The target is the antitoxin YwqK from Vibrio.

Target sequence: MIMRVTEEELEFEDDALIYNGGLFTGVVFSTYSNGTLREEHSYVNGFLEGKCKEWHENGQLSKEWTQCSGNNSMLISQWYENSTCKSRGTYEHGVELNYIEWDKNGHLIEERELEVGSNLHQYLEKMRKLSAR

Starting antibody Fv, with heavy and light chains each numbered sequentially: VH: DVQLQESGPSLVKPSQTLSLTCSVTGDLIVVDSWSWIRKFPGNRLEYMGYVNNQGVSFYNPSLKSRISITRDTSKNQYYLDLNSVTTEDTATYYCANRKLVYWGQGTLVTVSA VL: DIVLTQSPATLSVTPGNSVSLSCRASQSVSKNLHWYQQKSHESPRLLIKYASTLESGIPSRFSGSGSGTDFTLSINSVETEDFGMYFCQQRRPPPSTFGGGTKLEIK

Co-folded model of the target and the binder:
Amino acid sequence: MIMRVTEEELEFEDDALIYNGGLFTGVVFSTYSNGTLREEHSYVNGFLEGKCKEWHENGQLSKEWTQCSGNNSMLISQWYENSTCKSRGTYEHGVELNYIEWDKNGHLIEERELEVGSNLHQYLEKMRKLSAR
Amino acid sequence: DVQLQESGPSLVKPSQTLSLTCSVTGDLIVVDSWSWIRKFPGNRLEYMGYVNNQGVSFYNPSLKSRISITRDTSKNQYYLDLNSVTTEDTATYYCANRKLVYWGQGTLVTVSA
Amino acid sequence: DIVLTQSPATLSVTPGNSVSLSCRASQSVSKNLHWYQQKSHESPRLLIKYASTLESGIPSRFSGSGSGTDFTLSINSVETEDFGMYFCQQRRPPPSTFGGGTKLEIK
């Protein structure tokens, strides 16, 4: 059984979520005032890990990713309230590798790639080396 | 040297959302945790919340239903959104790192009809 | 929430004299008590962390003491640049809270 709680039921210590005196494992959720789901975020031993979803107030999915431990590699997808794709981005160690965004009609608005040699690229290379050890 | 700068509107109408940006130079935001603090008229300080180095946010319970703190590591910025403001939200807003060693200069936001 | 009560609210002092500012917590915060200075039109500046550890770059005339519920910031031989507001802060347990402040002013 997956424990499901609201943020009001939780405490935190040093960024770790605490439930009934122990590190929380389960799902933290929230709702809009009309009772529809707003967020569902998965936690393991107090930290974000696993499937994470967020919704628009009309019930359509607005954001989705899977939080991974280790190198923290993620694909983050977002959608408009009319269910059309808004964006996709790839991240590693908190660094954006690439990002693409469209308008509600599917036209490209913006595209970004991590700049080779940038300060963020150098930080990413450092973290990759530390993780490989 | 790390520098923080708040930006955003100085006047917000009641019931609207107050949105502020903190721009950070001199270091990467991905390596630290970043806070918002406000000072009310009369010199009362309130710690509003922070976003940590994994992008997870932690909020003062008194604000939890109205506050959102997010970051964008590619722009080296983090943000405050405070929903449904009232005149009691009039304050000087500061961005700072989590340990409150580096502070922005502060920006006064007035909530008035 | 932890309430931090600072006293006195205002402290008038002649430069060259020494002062002590009090911060009392409503329950124990162990040594998790920090002190800040804020001069007019400036952002707060961290002075003392963990009750007694001087932040890098802060003059040695500042010192802090205490543990649990009773804490003191001392300024030995006050200088004219020291006038302004002083706040204490606790960071654990959450949420972090600040004291109401002590105004240090010229006598």

All structures and outcomes here are computed predictions, and none has been tested by experiment.

Step 1. What does light Pro94Tyr do, where the CDR-L3 proline packs against target Phe12?

Prediction: The replacement is beneficial and gives the new running best. Tyrosine rests on the same Phe12, so the contacts alone do not explain the gain.

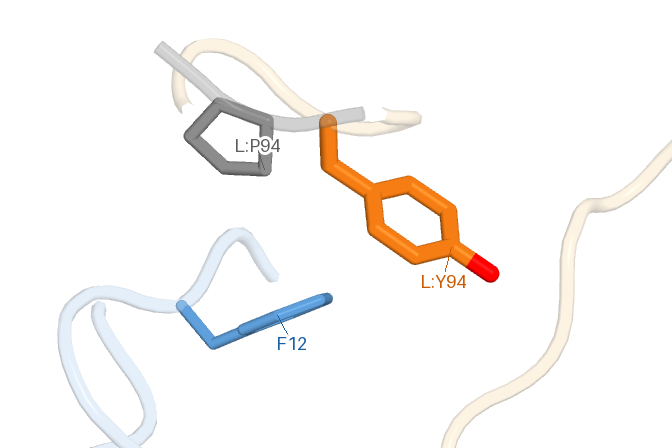
Light Pro94Tyr beside target Phe12, with the old side chain gray, the new one orange and the target blue. Only one of the repeated predictions is pictured each time, with dashes for its possible hydrogen bonds; some don't hold up in repeat predictions, and the text doesn't count them.

Step 2. Heavy Val31, in CDR-H1, lies against target Tyr123. How does Val31Leu fare?

Prediction: It comes out behind, and valine stays. Leucine still touches Tyr123, but its greater reach and different branching may fit less comfortably against that helix.

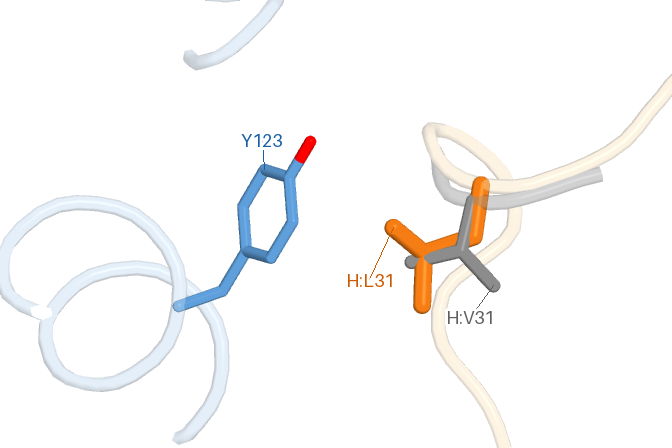
Heavy Val31Leu with target Tyr123.

Step 3. In CDR-H2, heavy Asn53 grazes target Asp15 and heavy Tyr59 grazes target Glu7. What follows from Asn53Tyr/Tyr59Trp?

Prediction: The pair comes out ahead and joins the running best. Heavy Tyr53 packs on Asp15, and heavy Trp59 on target Arg38 and Glu39. Light Arg92 gains a hydrogen bond to the target Phe12 backbone, while heavy Lys75 nears the like-charged target Arg112. The larger rings probably fill loosely covered space, though neither can be credited alone.

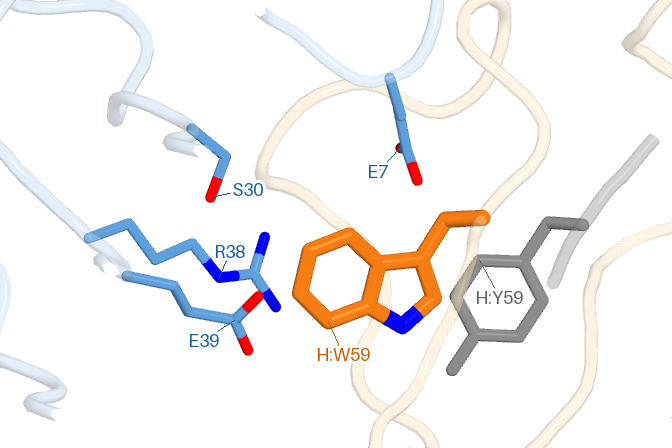
Heavy Tyr59Trp with target Glu7, Ser30, Arg38 and Glu39.

Step 4. With heavy Tyr53 against target Asp15 and heavy Trp59 against target Arg38 and Glu39, what is the effect of Tyr53Ser/Trp59Tyr?

Prediction: The result is inferior by the score, so Tyr53 and Trp59 remain. Heavy Ser53 and Ser33 hydrogen-bond to Asp15, but heavy Tyr59 only skims target Glu7, Arg38 and Glu39, and light Arg92 loses its bond to the target Phe12 backbone. The new polar contacts apparently cannot make up for the lost packing.

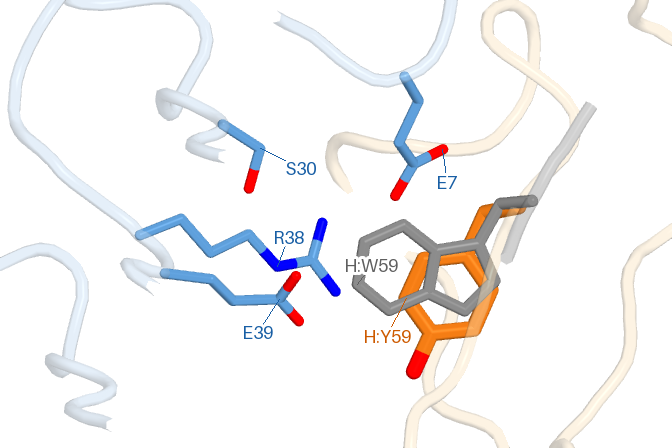
Heavy Trp59Tyr with target Glu7, Ser30, Arg38 and Glu39.

Step 5. Heavy Tyr50, in CDR-H2, makes only glancing contact with target Phe12 in the running best. What about Tyr50Phe?

Prediction: It is strongly advantageous and is carried forward. Heavy Phe50 packs against Phe12, and the backbone of light Tyr94 gains a hydrogen bond to target Glu11, although light Arg92 loses its bond to the Phe12 backbone. Removing the hydroxyl probably lets the ring settle against its nonpolar partner without burying a polar group.

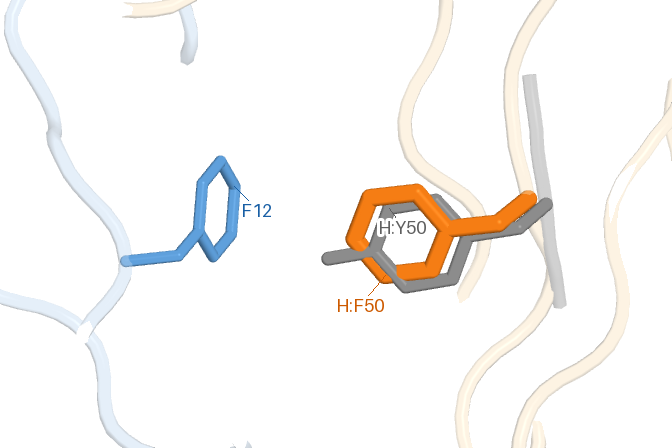
Heavy Tyr50Phe with target Phe12.

Step 6. How does heavy Val31Ile compare with the valine resting on target Tyr123?

Prediction: It is neutral, and the running best keeps valine. Isoleucine holds the same contact. Both residues branch at the beta carbon, unlike leucine, which suggests that shape matters here more than added bulk.

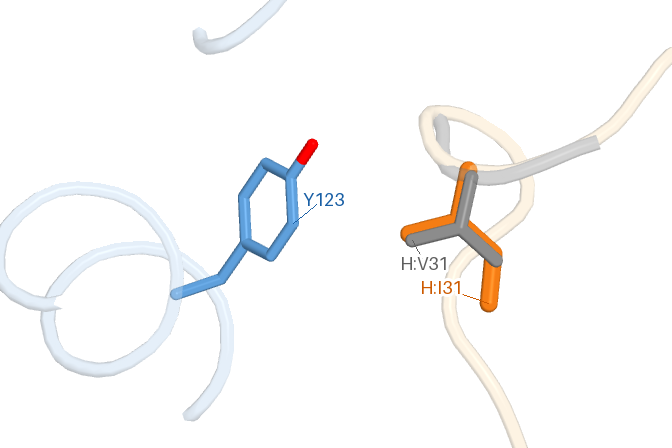
Heavy Val31Ile with target Tyr123.

Step 7. Heavy Phe50 packs against target Phe12. What happens with Phe50Ile?

Prediction: The design falls behind, and phenylalanine stays. The binder shifts, with heavy Ile50 touching target Phe12, Asp14 and Asp15. Heavy Ser33 and Asn52 gain contacts with Asp15, and heavy Tyr47 with Phe12. However, heavy Tyr53, Val56 and Trp59 part from target Asp15, His41 and Arg38, respectively. A flat, nonpolar ring seems to seat CDR-H2 better than a branched chain does.

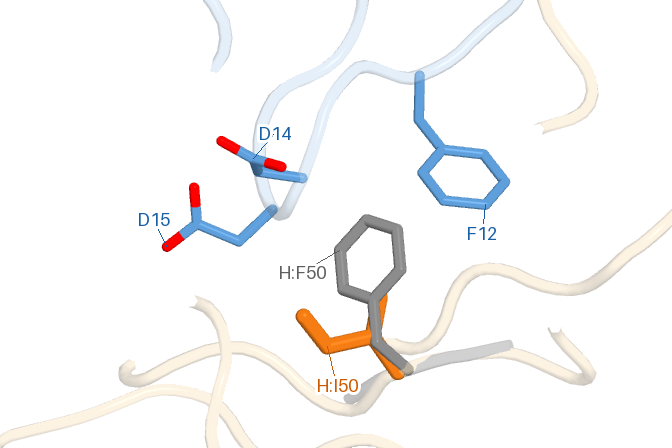
Heavy Phe50Ile with target Phe12, Asp14 and Asp15, the old binder laid onto the new pose.

Step 8. Heavy Leu28, in CDR-H1, covers target Asn119, Leu120 and Tyr123. What does Leu28Ile change?

Prediction: The replacement is tolerated without gain, so leucine remains. Isoleucine gives up Asn119 but keeps Leu120 and Tyr123, suggesting that those two hydrophobic partners matter most on this helix.

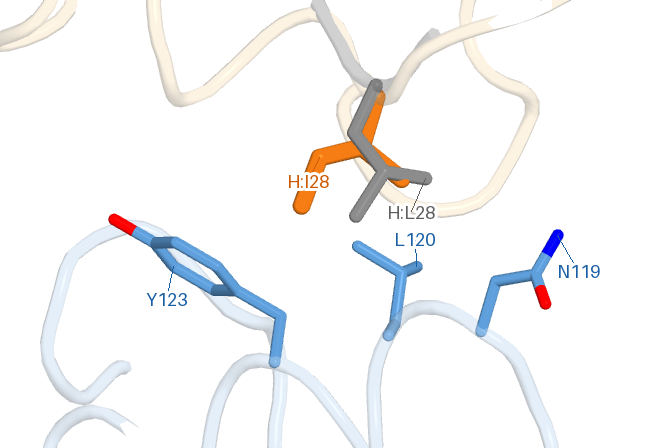
Heavy Leu28Ile with target Asn119, Leu120 and Tyr123.

Step 9. What comes of heavy Val56Glu, where the CDR-H2 valine sits against target His41 and Leu48?

Prediction: It is deleterious and is dropped. Glutamate keeps both contacts and hydrogen-bonds to target His41 and Tyr43. Yet heavy Trp59 leaves target Arg38 and Glu39, and heavy Ile67 loses its backbone hydrogen bond to Arg38. Accommodating a longer, charged side chain in this partly nonpolar spot probably disturbs the neighboring contacts.

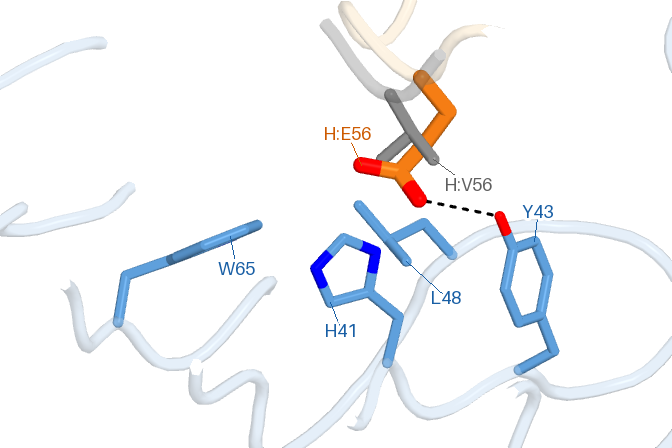
Heavy Val56Glu with target His41, Tyr43, Leu48 and Trp65.

Step 10. Heavy Phe58, in CDR-H2, packs on target Phe12 and Leu17. Heavy Arg98, in CDR-H3, forms a salt bridge with target Asp15 and a hydrogen bond to the target Asp14 backbone. How does Phe58Val/Arg98Asn turn out?

Prediction: The pair is severely damaging and is not kept. Heavy Val58 reaches Phe12 but not Leu17, heavy Asn98 has no lasting contact, and heavy Val56 loses target His41. Hydrophobic packing and charge pairing disappear together, so this step cannot separate their costs.

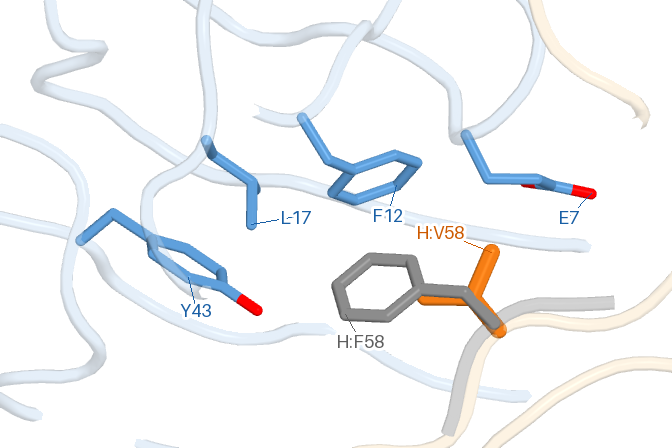
Heavy Phe58Val with target Glu7, Phe12, Leu17 and Tyr43.

Step 11. What is the effect of heavy Leu28Lys, at the leucine lying across target Asn119, Leu120 and Tyr123?

Prediction: It comes out far behind, and leucine stays. Lysine still touches Leu120 and Tyr123, but heavy Val56 loses target His41 and light Arg92 loses its salt bridge to target Glu13. Isoleucine also lacked the Asn119 contact, so the likelier cause is a charge placed against a hydrophobic patch.

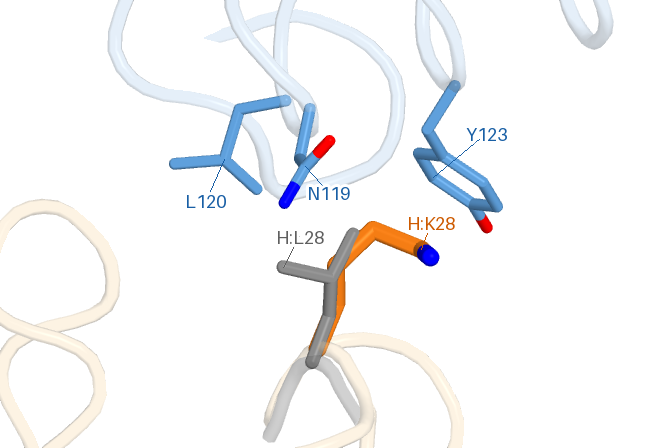
Heavy Leu28Lys with target Asn119, Leu120 and Tyr123.

Step 12. Heavy Leu28 rests on that same target helix, while light Pro93, in CDR-L3, brushes target Glu11. What about heavy Leu28Lys/light Pro93Tyr?

Prediction: This is far inferior by the score, and neither replacement is kept. Heavy Lys28 again touches only target Leu120 and Tyr123. Light Tyr93 packs on Glu11, and light Arg92 forms a salt bridge with it. Light Tyr94 gains target Glu7 but loses its backbone bond to Glu11. The lysine, very damaging by itself, probably dominates, leaving the worth of Tyr93 unknown.

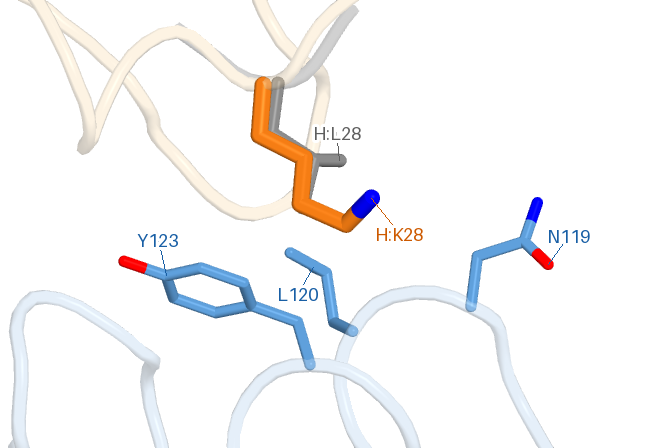
Heavy Leu28Lys with target Asn119, Leu120 and Tyr123.

Step 13. Light Arg92, in CDR-L3, packs on target Glu11 and forms a salt bridge with target Glu13. Light Tyr94 packs on target Phe12 and bonds to Glu11 through its backbone. What does Arg92Ile/Tyr94Phe do?

Prediction: The pair is neutral, leaving the running best unchanged. Light Ile92 only grazes Glu11 and Phe12, while light Phe94 preserves both of tyrosine's contacts. The salt bridge and the hydroxyl look dispensable, although opposing effects could be cancelling.

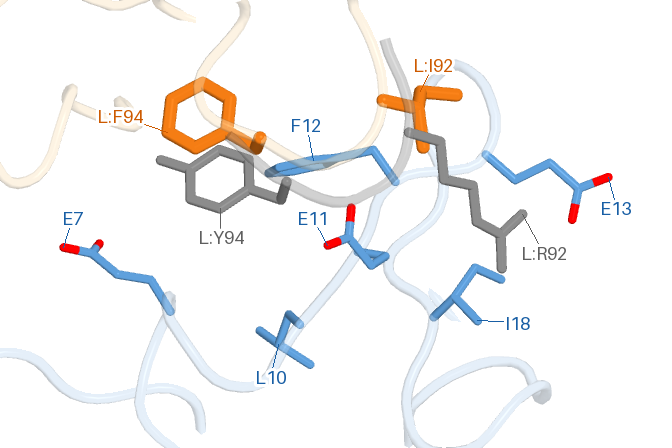
Light Arg92Ile/Tyr94Phe with target Glu7, Leu10, Glu11, Phe12, Glu13 and Ile18.

Step 14. How does heavy Phe58Val fare on its own, replacing the ring that spans target Phe12 and Leu17?

Prediction: It is strongly deleterious, so phenylalanine stays. Valine keeps Phe12 but loses Leu17, and heavy Val56 again parts from target His41. Valine appears too short to cover this hydrophobic patch. This replacement alone could account for the large loss in step 10, so the importance of heavy Arg98 remains unsettled.

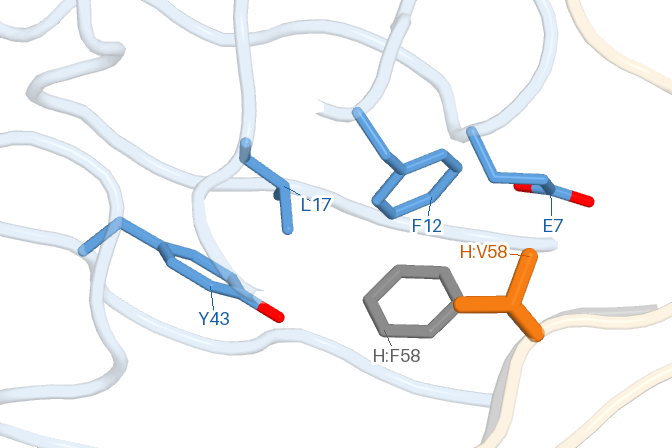
Heavy Phe58Val with target Glu7, Phe12, Leu17 and Tyr43.

Step 15. Light Tyr50, in CDR-L2, just reaches target Asp14. What follows from Tyr50Leu?

Prediction: The design comes out level, and tyrosine is retained. Leucine makes no persistent contact with the target, so this position at the rim probably contributes little.

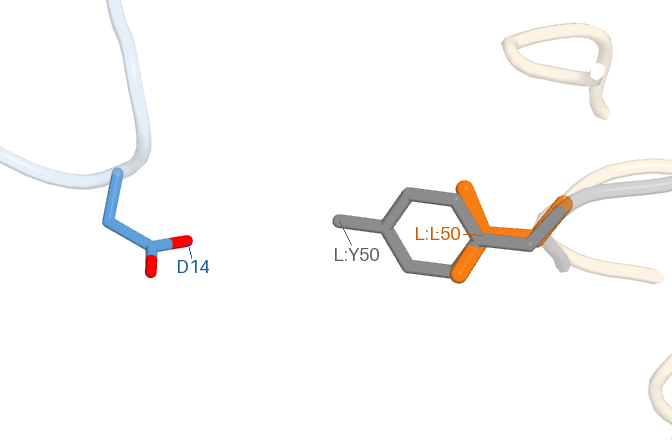
Light Tyr50Leu with target Asp14.

Step 16. Light Tyr94 lies on target Phe12, with its backbone hydrogen-bonded to target Glu11. What happens with Tyr94Thr?

Prediction: It is tolerated but no better, and tyrosine stays. Threonine keeps both contacts and adds a hydrogen bond to the target Leu10 backbone. A ring thus seems unnecessary. Tyrosine, phenylalanine and threonine all have the backbone NH that proline lacks, which may be what suits this position.

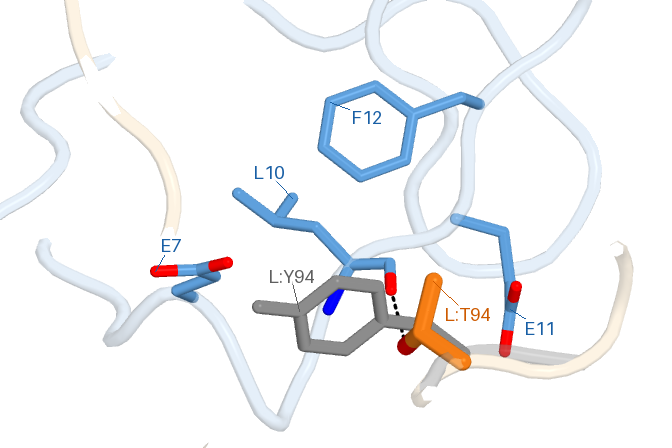
Light Tyr94Thr with target Glu7, Leu10, Glu11 and Phe12.

Which design is best overall? The one from step 5, carrying heavy Tyr50Phe/Asn53Tyr/Tyr59Trp and light Pro94Tyr. It comes out far ahead of the starting design in the prediction, and its interface is modelled with confidence.

Its sequence: VH: DVQLQESGPSLVKPSQTLSLTCSVTGDLIVVDSWSWIRKFPGNRLEYMGFVNYQGVSFWNPSLKSRISITRDTSKNQYYLDLNSVTTEDTATYYCANRKLVYWGQGTLVTVSA VL: DIVLTQSPATLSVTPGNSVSLSCRASQSVSKNLHWYQQKSHESPRLLIKYASTLESGIPSRFSGSGSGTDFTLSINSVETEDFGMYFCQQRRPYPSTFGGGTKLEIK

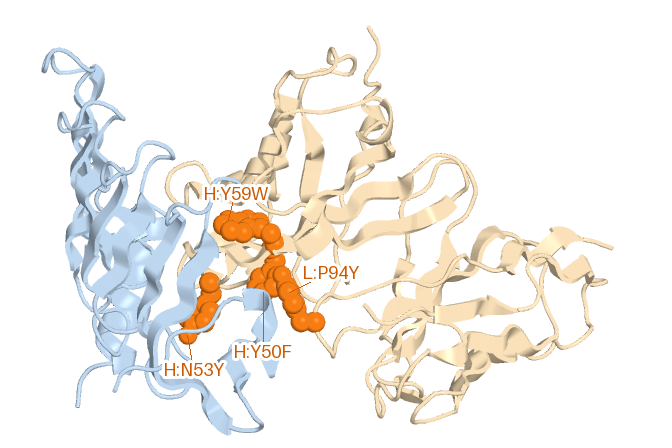
The whole final complex, with the target pale blue, the binder pale orange and the side chains that differ from the start as orange spheres.

What does this target want from a binder? The predictions favor hydrophobic cover over two patches. Target Phe12 and Leu17 are best met by phenylalanines at heavy 50 and 58. The helix bearing target Leu120 and Tyr123 suits leucine or isoleucine at heavy 28, and valine or isoleucine at heavy 31.

Around these patches, the predictions favor heavy Tyr53 and Trp59 as a pair, the first against target Asp15 and Phe47 and the second against target Arg38 and Glu39, with a small nonpolar valine at heavy 56. Light 94 accepts tyrosine or threonine, each with a backbone bond to target Glu11. Heavy Arg98 pairs with Asp15 but is never tested alone, while light 50 and probably light 92 are more forgiving.

The predictions disfavor lysine at heavy 28, glutamate at heavy 56, leucine at heavy 31, a hydroxyl on the ring at heavy 50, and smaller aliphatic residues in place of either phenylalanine. Extra hydrogen bonds do not appear to repay lost packing.